User: The target is a nucleotidyl transferase of the AbiEii/AbiGii toxin family, from Pseudomonadota, possibly a single domain of it: MFYLDLFSALARHKVAYALIGGLAVSLHGVERATMDIDISVALAPDNLAALVEASRELGLVPVLPVPLENLGDPGLLRRWHEERHMEAFALRAPGLAGVTIDVLPFPPVDFAAMNGRAIVFDIGGVPVRVAAIDDLIALKRAVARPIDLADIDHLTRIKEQGA

The starting binder is this nanobody: EVQLQASGGGLVQPGGSLRLSCAASGIIFSLYDMSWYRQAPGKQREVVATIDTEGTTGYQDSVEGRFTISRDMAKNTVYLQMNSLKPEDTAVYFCNARTYLEGIFSYWGQGTQVTVSS

A model of the two together, with the target as the first chain:
Amino acid sequence: MFYLDLFSALARHKVAYALIGGLAVSLHGVERATMDIDISVALAPDNLAALVEASRELGLVPVLPVPLENLGDPGLLRRWHEERHMEAFALRAPGLAGVTIDVLPFPPVDFAAMNGRAIVFDIGGVPVRVAAIDDLIALKRAVARPIDLADIDHLTRIKEQGA
Amino acid sequence: EVQLQASGGGLVQPGGSLRLSCAASGIIFSLYDMSWYRQAPGKQREVVATIDTEGTTGYQDSVEGRFTISRDMAKNTVYLQMNSLKPEDTAVYFCNARTYLEGIFSYWGQGTQVTVSS
Repeated sequence: MFYLDLFSALARHKVAYALIGGLAVSLHGVERATMDIDISVALAPDNLAALVEASRELGLVPVLPVPLENLGDPGLLRRWHEERHMEAFALRAPGLAGVTIDVLPFPPVDFAAMNGRAIVFDIGGVPVRVAAIDDLIALKRAVARPIDLADIDHLTRIKEQGA
Repeated sequence: EVQLQASGGGLVQPGGSLRLSCAASGIIFSLYDMSWYRQAPGKQREVVATIDTEGTTGYQDSVEGRFTISRDMAKNTVYLQMNSLKPEDTAVYFCNARTYLEGIFSYWGQGTQVTVSS
């Protein structure tokens, strides 16, 4: 299954990341479909290099017509964010139409803080680092699409029930 | 290139109404989620209302029932009808266009000032 391969590669390469977005919401127990995988990552050059190597191992390619190695350059990512309005650098898996991995280098919730609160789930023997419920709520409030508001409601109920 | 031109702000008394407009150019309007955000002095920018490519809307709790977001595909324009305005609605209002097709890209308009003063 592709996302287990992804998270296994991220773990083997010791990539510092936090899973966010719809898949993270599903792992916290909300029943909903999602095709995309959203992660935030540490921007240290060594971490981005590890992410590039994990991506190369999996055969991931950028959705934009640029070299994969650009993902490894924090200065370039900042320039794209500031000058080209990029919020996520998207990768696609070969042969898996409609599945993208969105890498968010500048989330509205500070990565180091979010990563410190992240919860590690064991999914089929693979460790998956997942943003905490409160951080997912904060990320979704910053965007507030209808699906984001629905996710906030479900996550709030889960948090209240599991308290 | 991409331009989002927000207008319609002004000074209004509590309980009054305003209608904001944001005309978009340089994008394929039907492919973008459109949103209104606001920023009060000393506060962080916050989302007010969103309308997606299929016309589904979402609202911040504090404005639901009072504000209505809509879009006109023929005019490439998004609107925010603001009714029952309160002093706490005072802010600069910004429109935003966001696409998810080739990564996530987000464009911001210039703000328009809304002041609700008694």

Where do they meet?

Advisor: The site has two patches. The nanobody's CDR3 pairs backbone to backbone with the target's H85, E87 and A88, and its R98 forms a salt bridge with E87. CDR2 and the framework residues Y37 and V47 meet the target's A142 to P146. Numbering runs sequentially along each chain, not by an antibody scheme.

Each effect reflects how a model rates the interface it predicts, so structures and outcomes alike are computed, not measured. Every candidate is built on the incumbent, the best design so far, and compared with it.

User: What happens with D to Q at position 33, Y to E at position 59 and G to S at position 103?

Advisor: Predicted affinity is far lower, so the starting design stays. The binder's D33 grazes the target's R145, Y59 grazes L149, and G103 lies near the target's A88, A90 and D102. The candidate has no reliable pose, and no single mutation can be blamed.

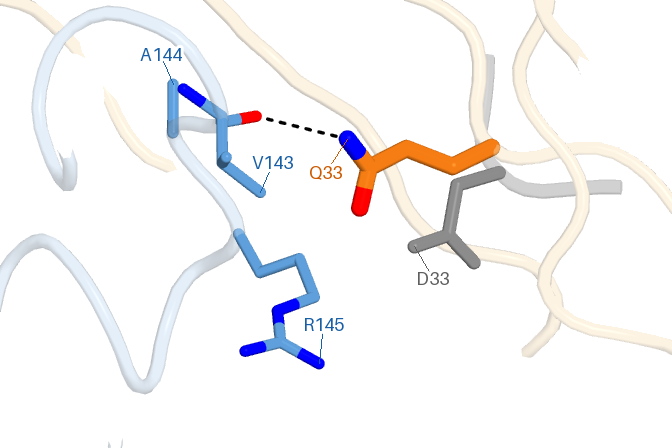
D to Q at position 33 beside V143, A144 and R145, with the old side chain gray, the new one orange and target residues blue. Each close-up shows one of several predicted models, with close polar atoms joined by dashes; the text goes by what most predictions agree on, which may be fewer bonds.

User: And T to D at position 50?

Advisor: This also gives a far lower predicted affinity and is dropped. T50, in CDR2, hydrogen bonds to the target's backbone at V143 and A144 and rests against R145. With aspartate, the model cannot place the binder confidently. A carboxylate might seem suited to a nearby arginine, but it cannot donate a hydrogen bond and is probably unwelcome near backbone carbonyls.

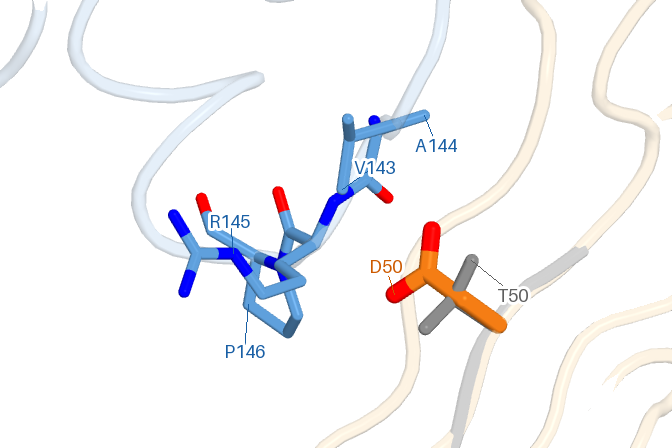
T to D at position 50, laid onto the earlier pose, with target residues V143 to P146.

User: What about G to S at position 58?

Advisor: Predicted affinity is higher, and this becomes the incumbent. The CDR2 glycine only brushes the target's A144, P146 and L149. Serine hydrogen bonds to the A144 backbone and sits against P146. The binder's T50 loses its bond to V143 and its contact with R145, but the new anchor appears to outweigh that.

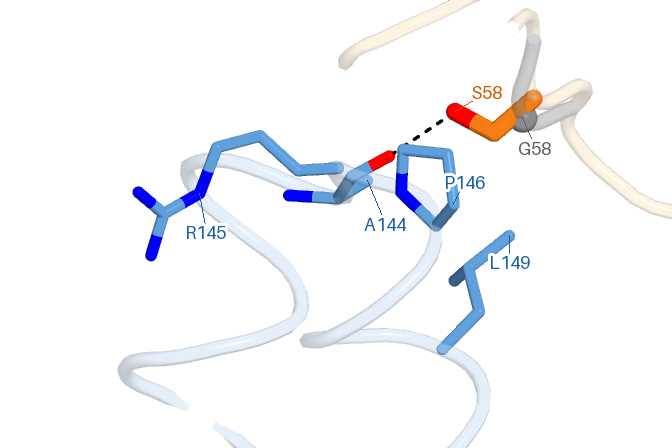
G to S at position 58, with target residues A144, R145, P146 and L149.

User: With S58 in place, how does F to D at position 105 fare?

Advisor: It is much lower in predicted affinity and is discarded. F105, in CDR3, lies against the target's L64, H85 and M86, whereas the aspartate candidate finds no dependable pose. A small charged group is probably a poor substitute for a ring on this largely nonpolar surface.

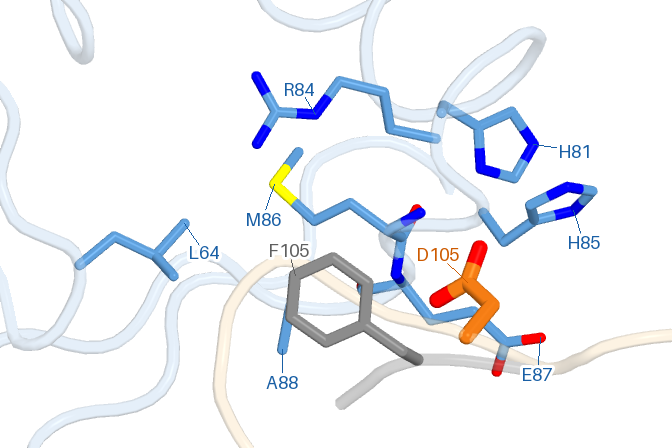
F to D at position 105, laid onto the earlier pose, with target residues including L64, H85 and M86.

User: And F to Y at position 105?

Advisor: Predicted affinity is lower, though less drastically, so F105 stays. Tyrosine keeps the contacts with the target's H85 and M86 but exchanges L64 for R84. The ring seems to preserve the fit, while the hydroxyl may suit the leucine's surroundings less well.

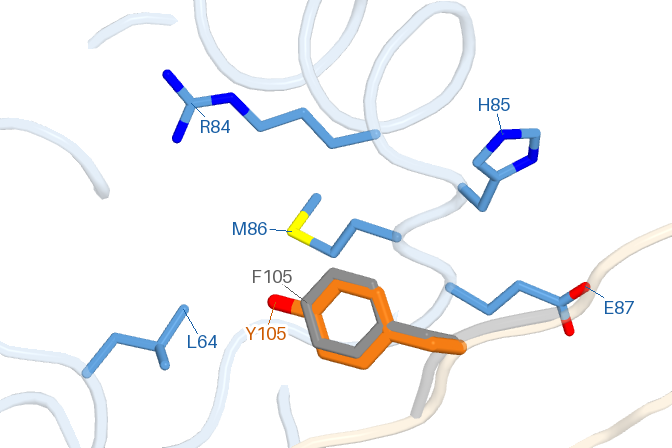
F to Y at position 105, with target residues L64 and R84 to E87.

User: What does G to R at position 103 do?

Advisor: It leaves predicted affinity far lower, and the glycine is kept. G103 makes only glancing contact with the target's A88, A90 and D102, and with arginine no trustworthy pose emerges. Despite the nearby acid, there may be no room for a side chain, or CDR3 may need glycine's backbone freedom.

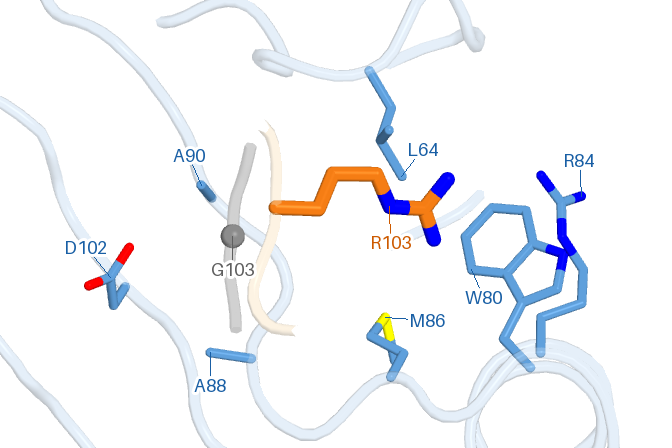
G to R at position 103, laid onto the earlier pose, with target residues including A88, A90 and D102.

User: How about Y to F at position 100?

Advisor: Predicted affinity is far lower, and the incumbent stands. Y100, in CDR3, both leans on the target's R145 and hydrogen bonds to it. With phenylalanine the binder's position becomes uncertain. Only the hydroxyl is removed, which suggests that this bond matters and the ring alone is insufficient.

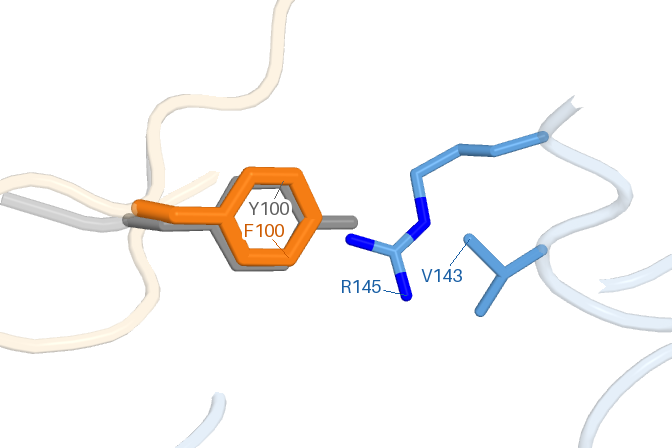
Y to F at position 100, with target residues V143 and R145.

User: And D to T at position 52?

Advisor: This candidate has higher predicted affinity and takes over as incumbent. D52, in CDR2, has no consistent partner, while threonine rests on the target's P146, a contact the binder's T56 now gives up. A small neutral side chain with a methyl group plausibly suits the proline ring better than a charge does.

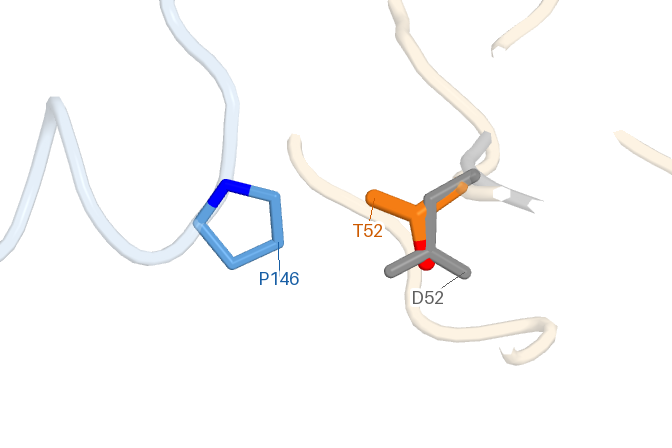
D to T at position 52, with the target's P146.

User: What about D to N at position 33, T to D at position 52 and E to H at position 102 together?

Advisor: Together they make predicted affinity far lower, and none is kept. In the incumbent, D33 skims the target's R145, T52 meets P146 and E102 meets V63. The candidate cannot be placed reliably. Undoing the gain at position 52 may contribute, but the three effects are not separable here.

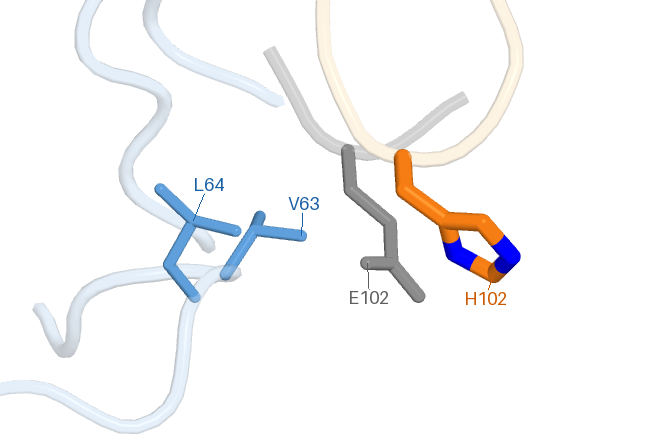
E to H at position 102, with target residues V63 and L64.

User: What if S goes back to G at position 58?

Advisor: Predicted affinity is lower, so serine remains. The hydrogen bond to the target's A144 disappears, contact with P146 and L149 fades, and the binder's T52 also leaves P146. Its V47 and T50 gain contacts with the target's V143, apparently too little to compensate. Serine is thus favored with either residue tried at position 52.

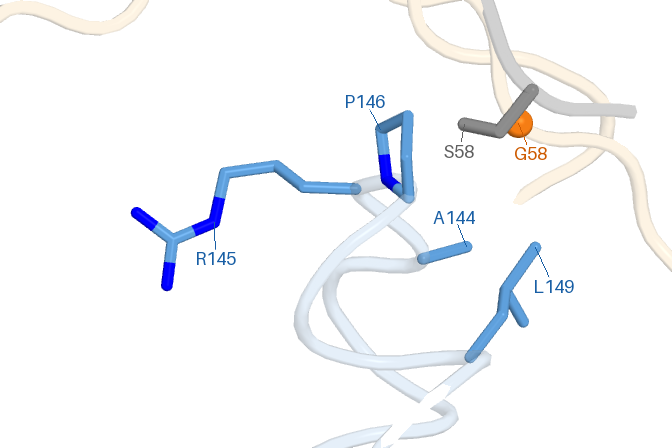
S to G at position 58, with target residues A144, R145, P146 and L149.

User: And E to H at position 102 alone?

Advisor: Predicted affinity is essentially unchanged, and the incumbent keeps E102. Both side chains rest against the target's V63, so the charge seems unimportant. This points to positions 33 and 52 as the likelier causes of the earlier triple mutant's drop.

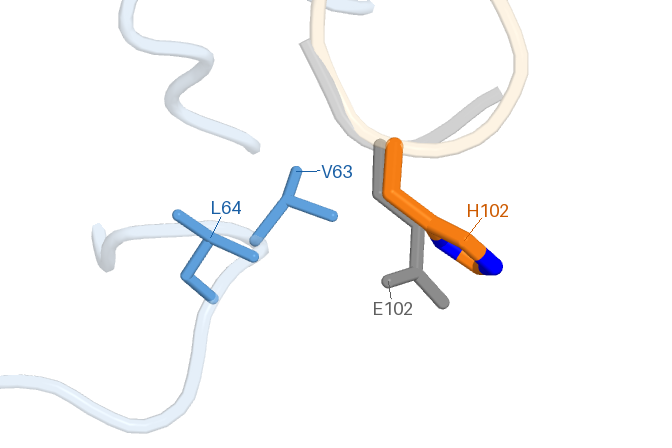
E to H at position 102, shown with the target's V63 and L64.

User: How does T to V at position 56 compare?

Advisor: It is about level in predicted affinity, so T56 stays. This CDR2 threonine just reaches the target's P146, and the similarly shaped valine sits more fully against it. A closer contact does not always bring a gain.

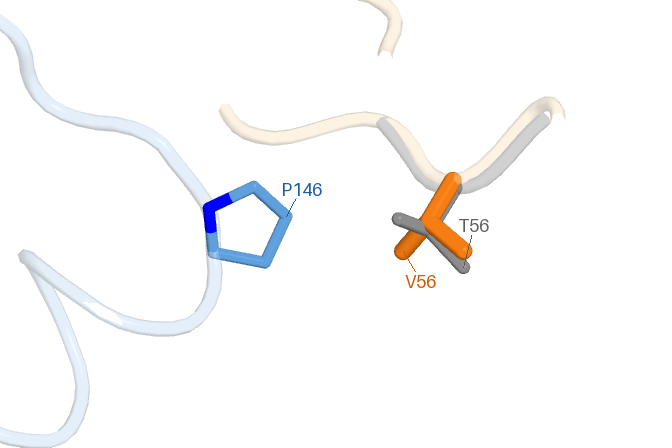
T to V at position 56, with the target's P146.

User: What comes of S to G at position 58, Y to G at position 100 and I to L at position 104?

Advisor: Predicted affinity is far lower, and the set is rejected. No convincing pose remains. The glycines remove the side chains that bond to the target's A144 and R145, both already shown to matter in the predictions. I104 pairs its backbone with the target's E87 and A88 and lies against both, but leucine's own effect is unknown.

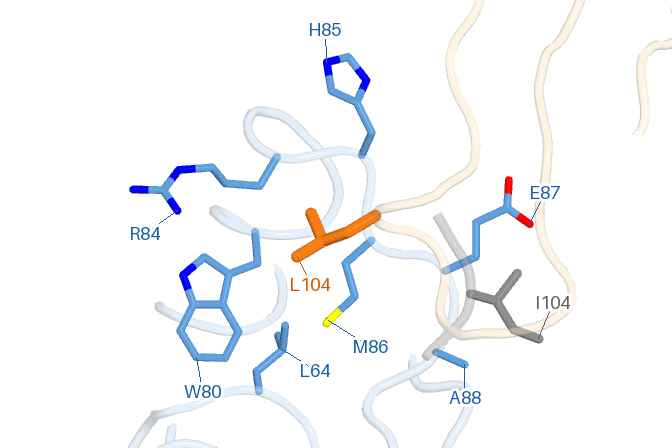
I to L at position 104, laid onto the earlier pose, with target residues including M86, E87 and A88.

User: And T to D at position 57, G to I at position 103 and I to Y at position 104?

Advisor: The incumbent holds, as predicted affinity is much lower. T57 only skirts the target's P146, while G103 and I104 lie along the strand carrying its E87 and A88. The model finds no secure placement. Added bulk may disrupt the backbone pairing, consistent with arginine at position 103, though no mutation is isolated.

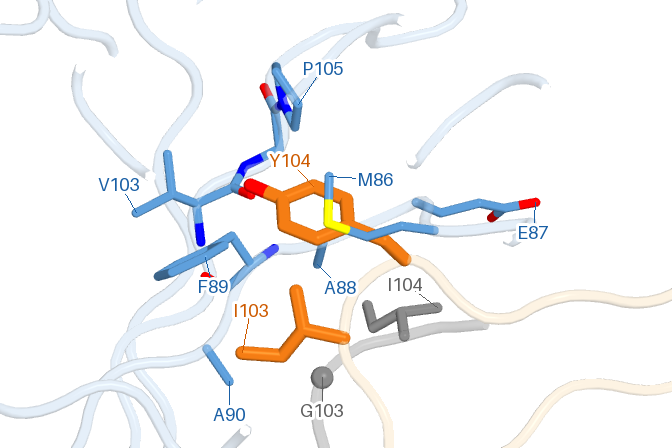
I to Y at position 104 and G to I at position 103, laid onto the earlier pose, with target residues including E87, A88 and A90.

User: What about L to D at position 31, E to D at position 54 and T to K at position 56?

Advisor: Predicted affinity is higher, and all three are carried forward. Positions 31, in CDR1, and 54, in CDR2, have no lasting target contact before or after, and K56 grazes the target's P146 as threonine does. The binder's T52 gains contact with the target's R145. The contacts do not really explain the gain or credit any one mutation.

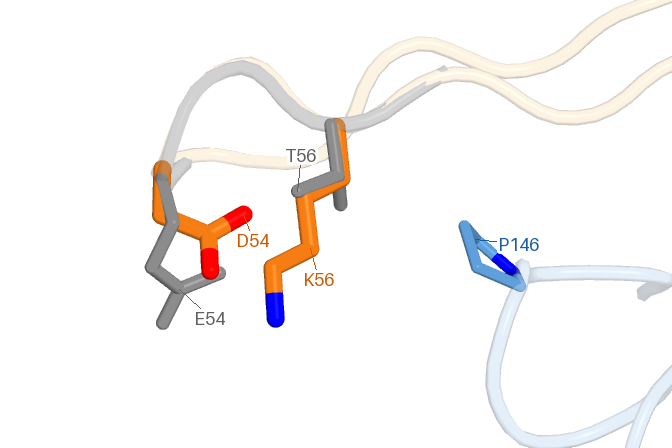
T to K at position 56 and E to D at position 54, with the target's P146.

User: Which design is best overall?

Advisor: That last candidate, with a confidently modelled interface and far higher predicted affinity than the start. It carries the new residues D31, T52, D54, K56 and S58, and reads: EVQLQASGGGLVQPGGSLRLSCAASGIIFSDYDMSWYRQAPGKQREVVATITTDGKTSYQDSVEGRFTISRDMAKNTVYLQMNSLKPEDTAVYFCNARTYLEGIFSYWGQGTQVTVSS

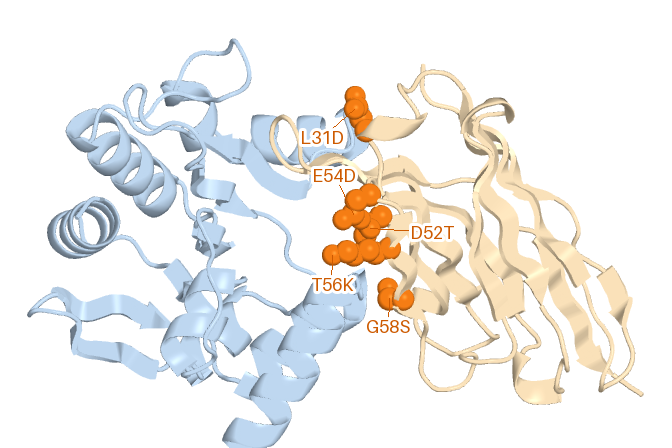
The final complex, with the target pale blue, the binder pale orange and side chains that differ from the start as orange spheres.

User: What does this target want from a binder?

Advisor: Along the target's H85 to A88, the predictions favor a CDR3 that pairs backbones through I104 and S106, with glycine at 103 and phenylalanine at 105. The binder's R98 keeps a salt bridge to the target's E87, and Y37 a hydrogen bond to the A142 backbone, though neither is varied.

Around the target's A144 to P146, they favor small, neutral hydroxyl side chains, namely T50, T52 and S58, plus tyrosine at 100 to bond with R145. Binder positions 56 and 102 look more tolerant.

The predictions argue against aspartate at 50, 52 or 105, bulk at 103, an added hydroxyl at 105, and losing the hydroxyl at 58 or 100.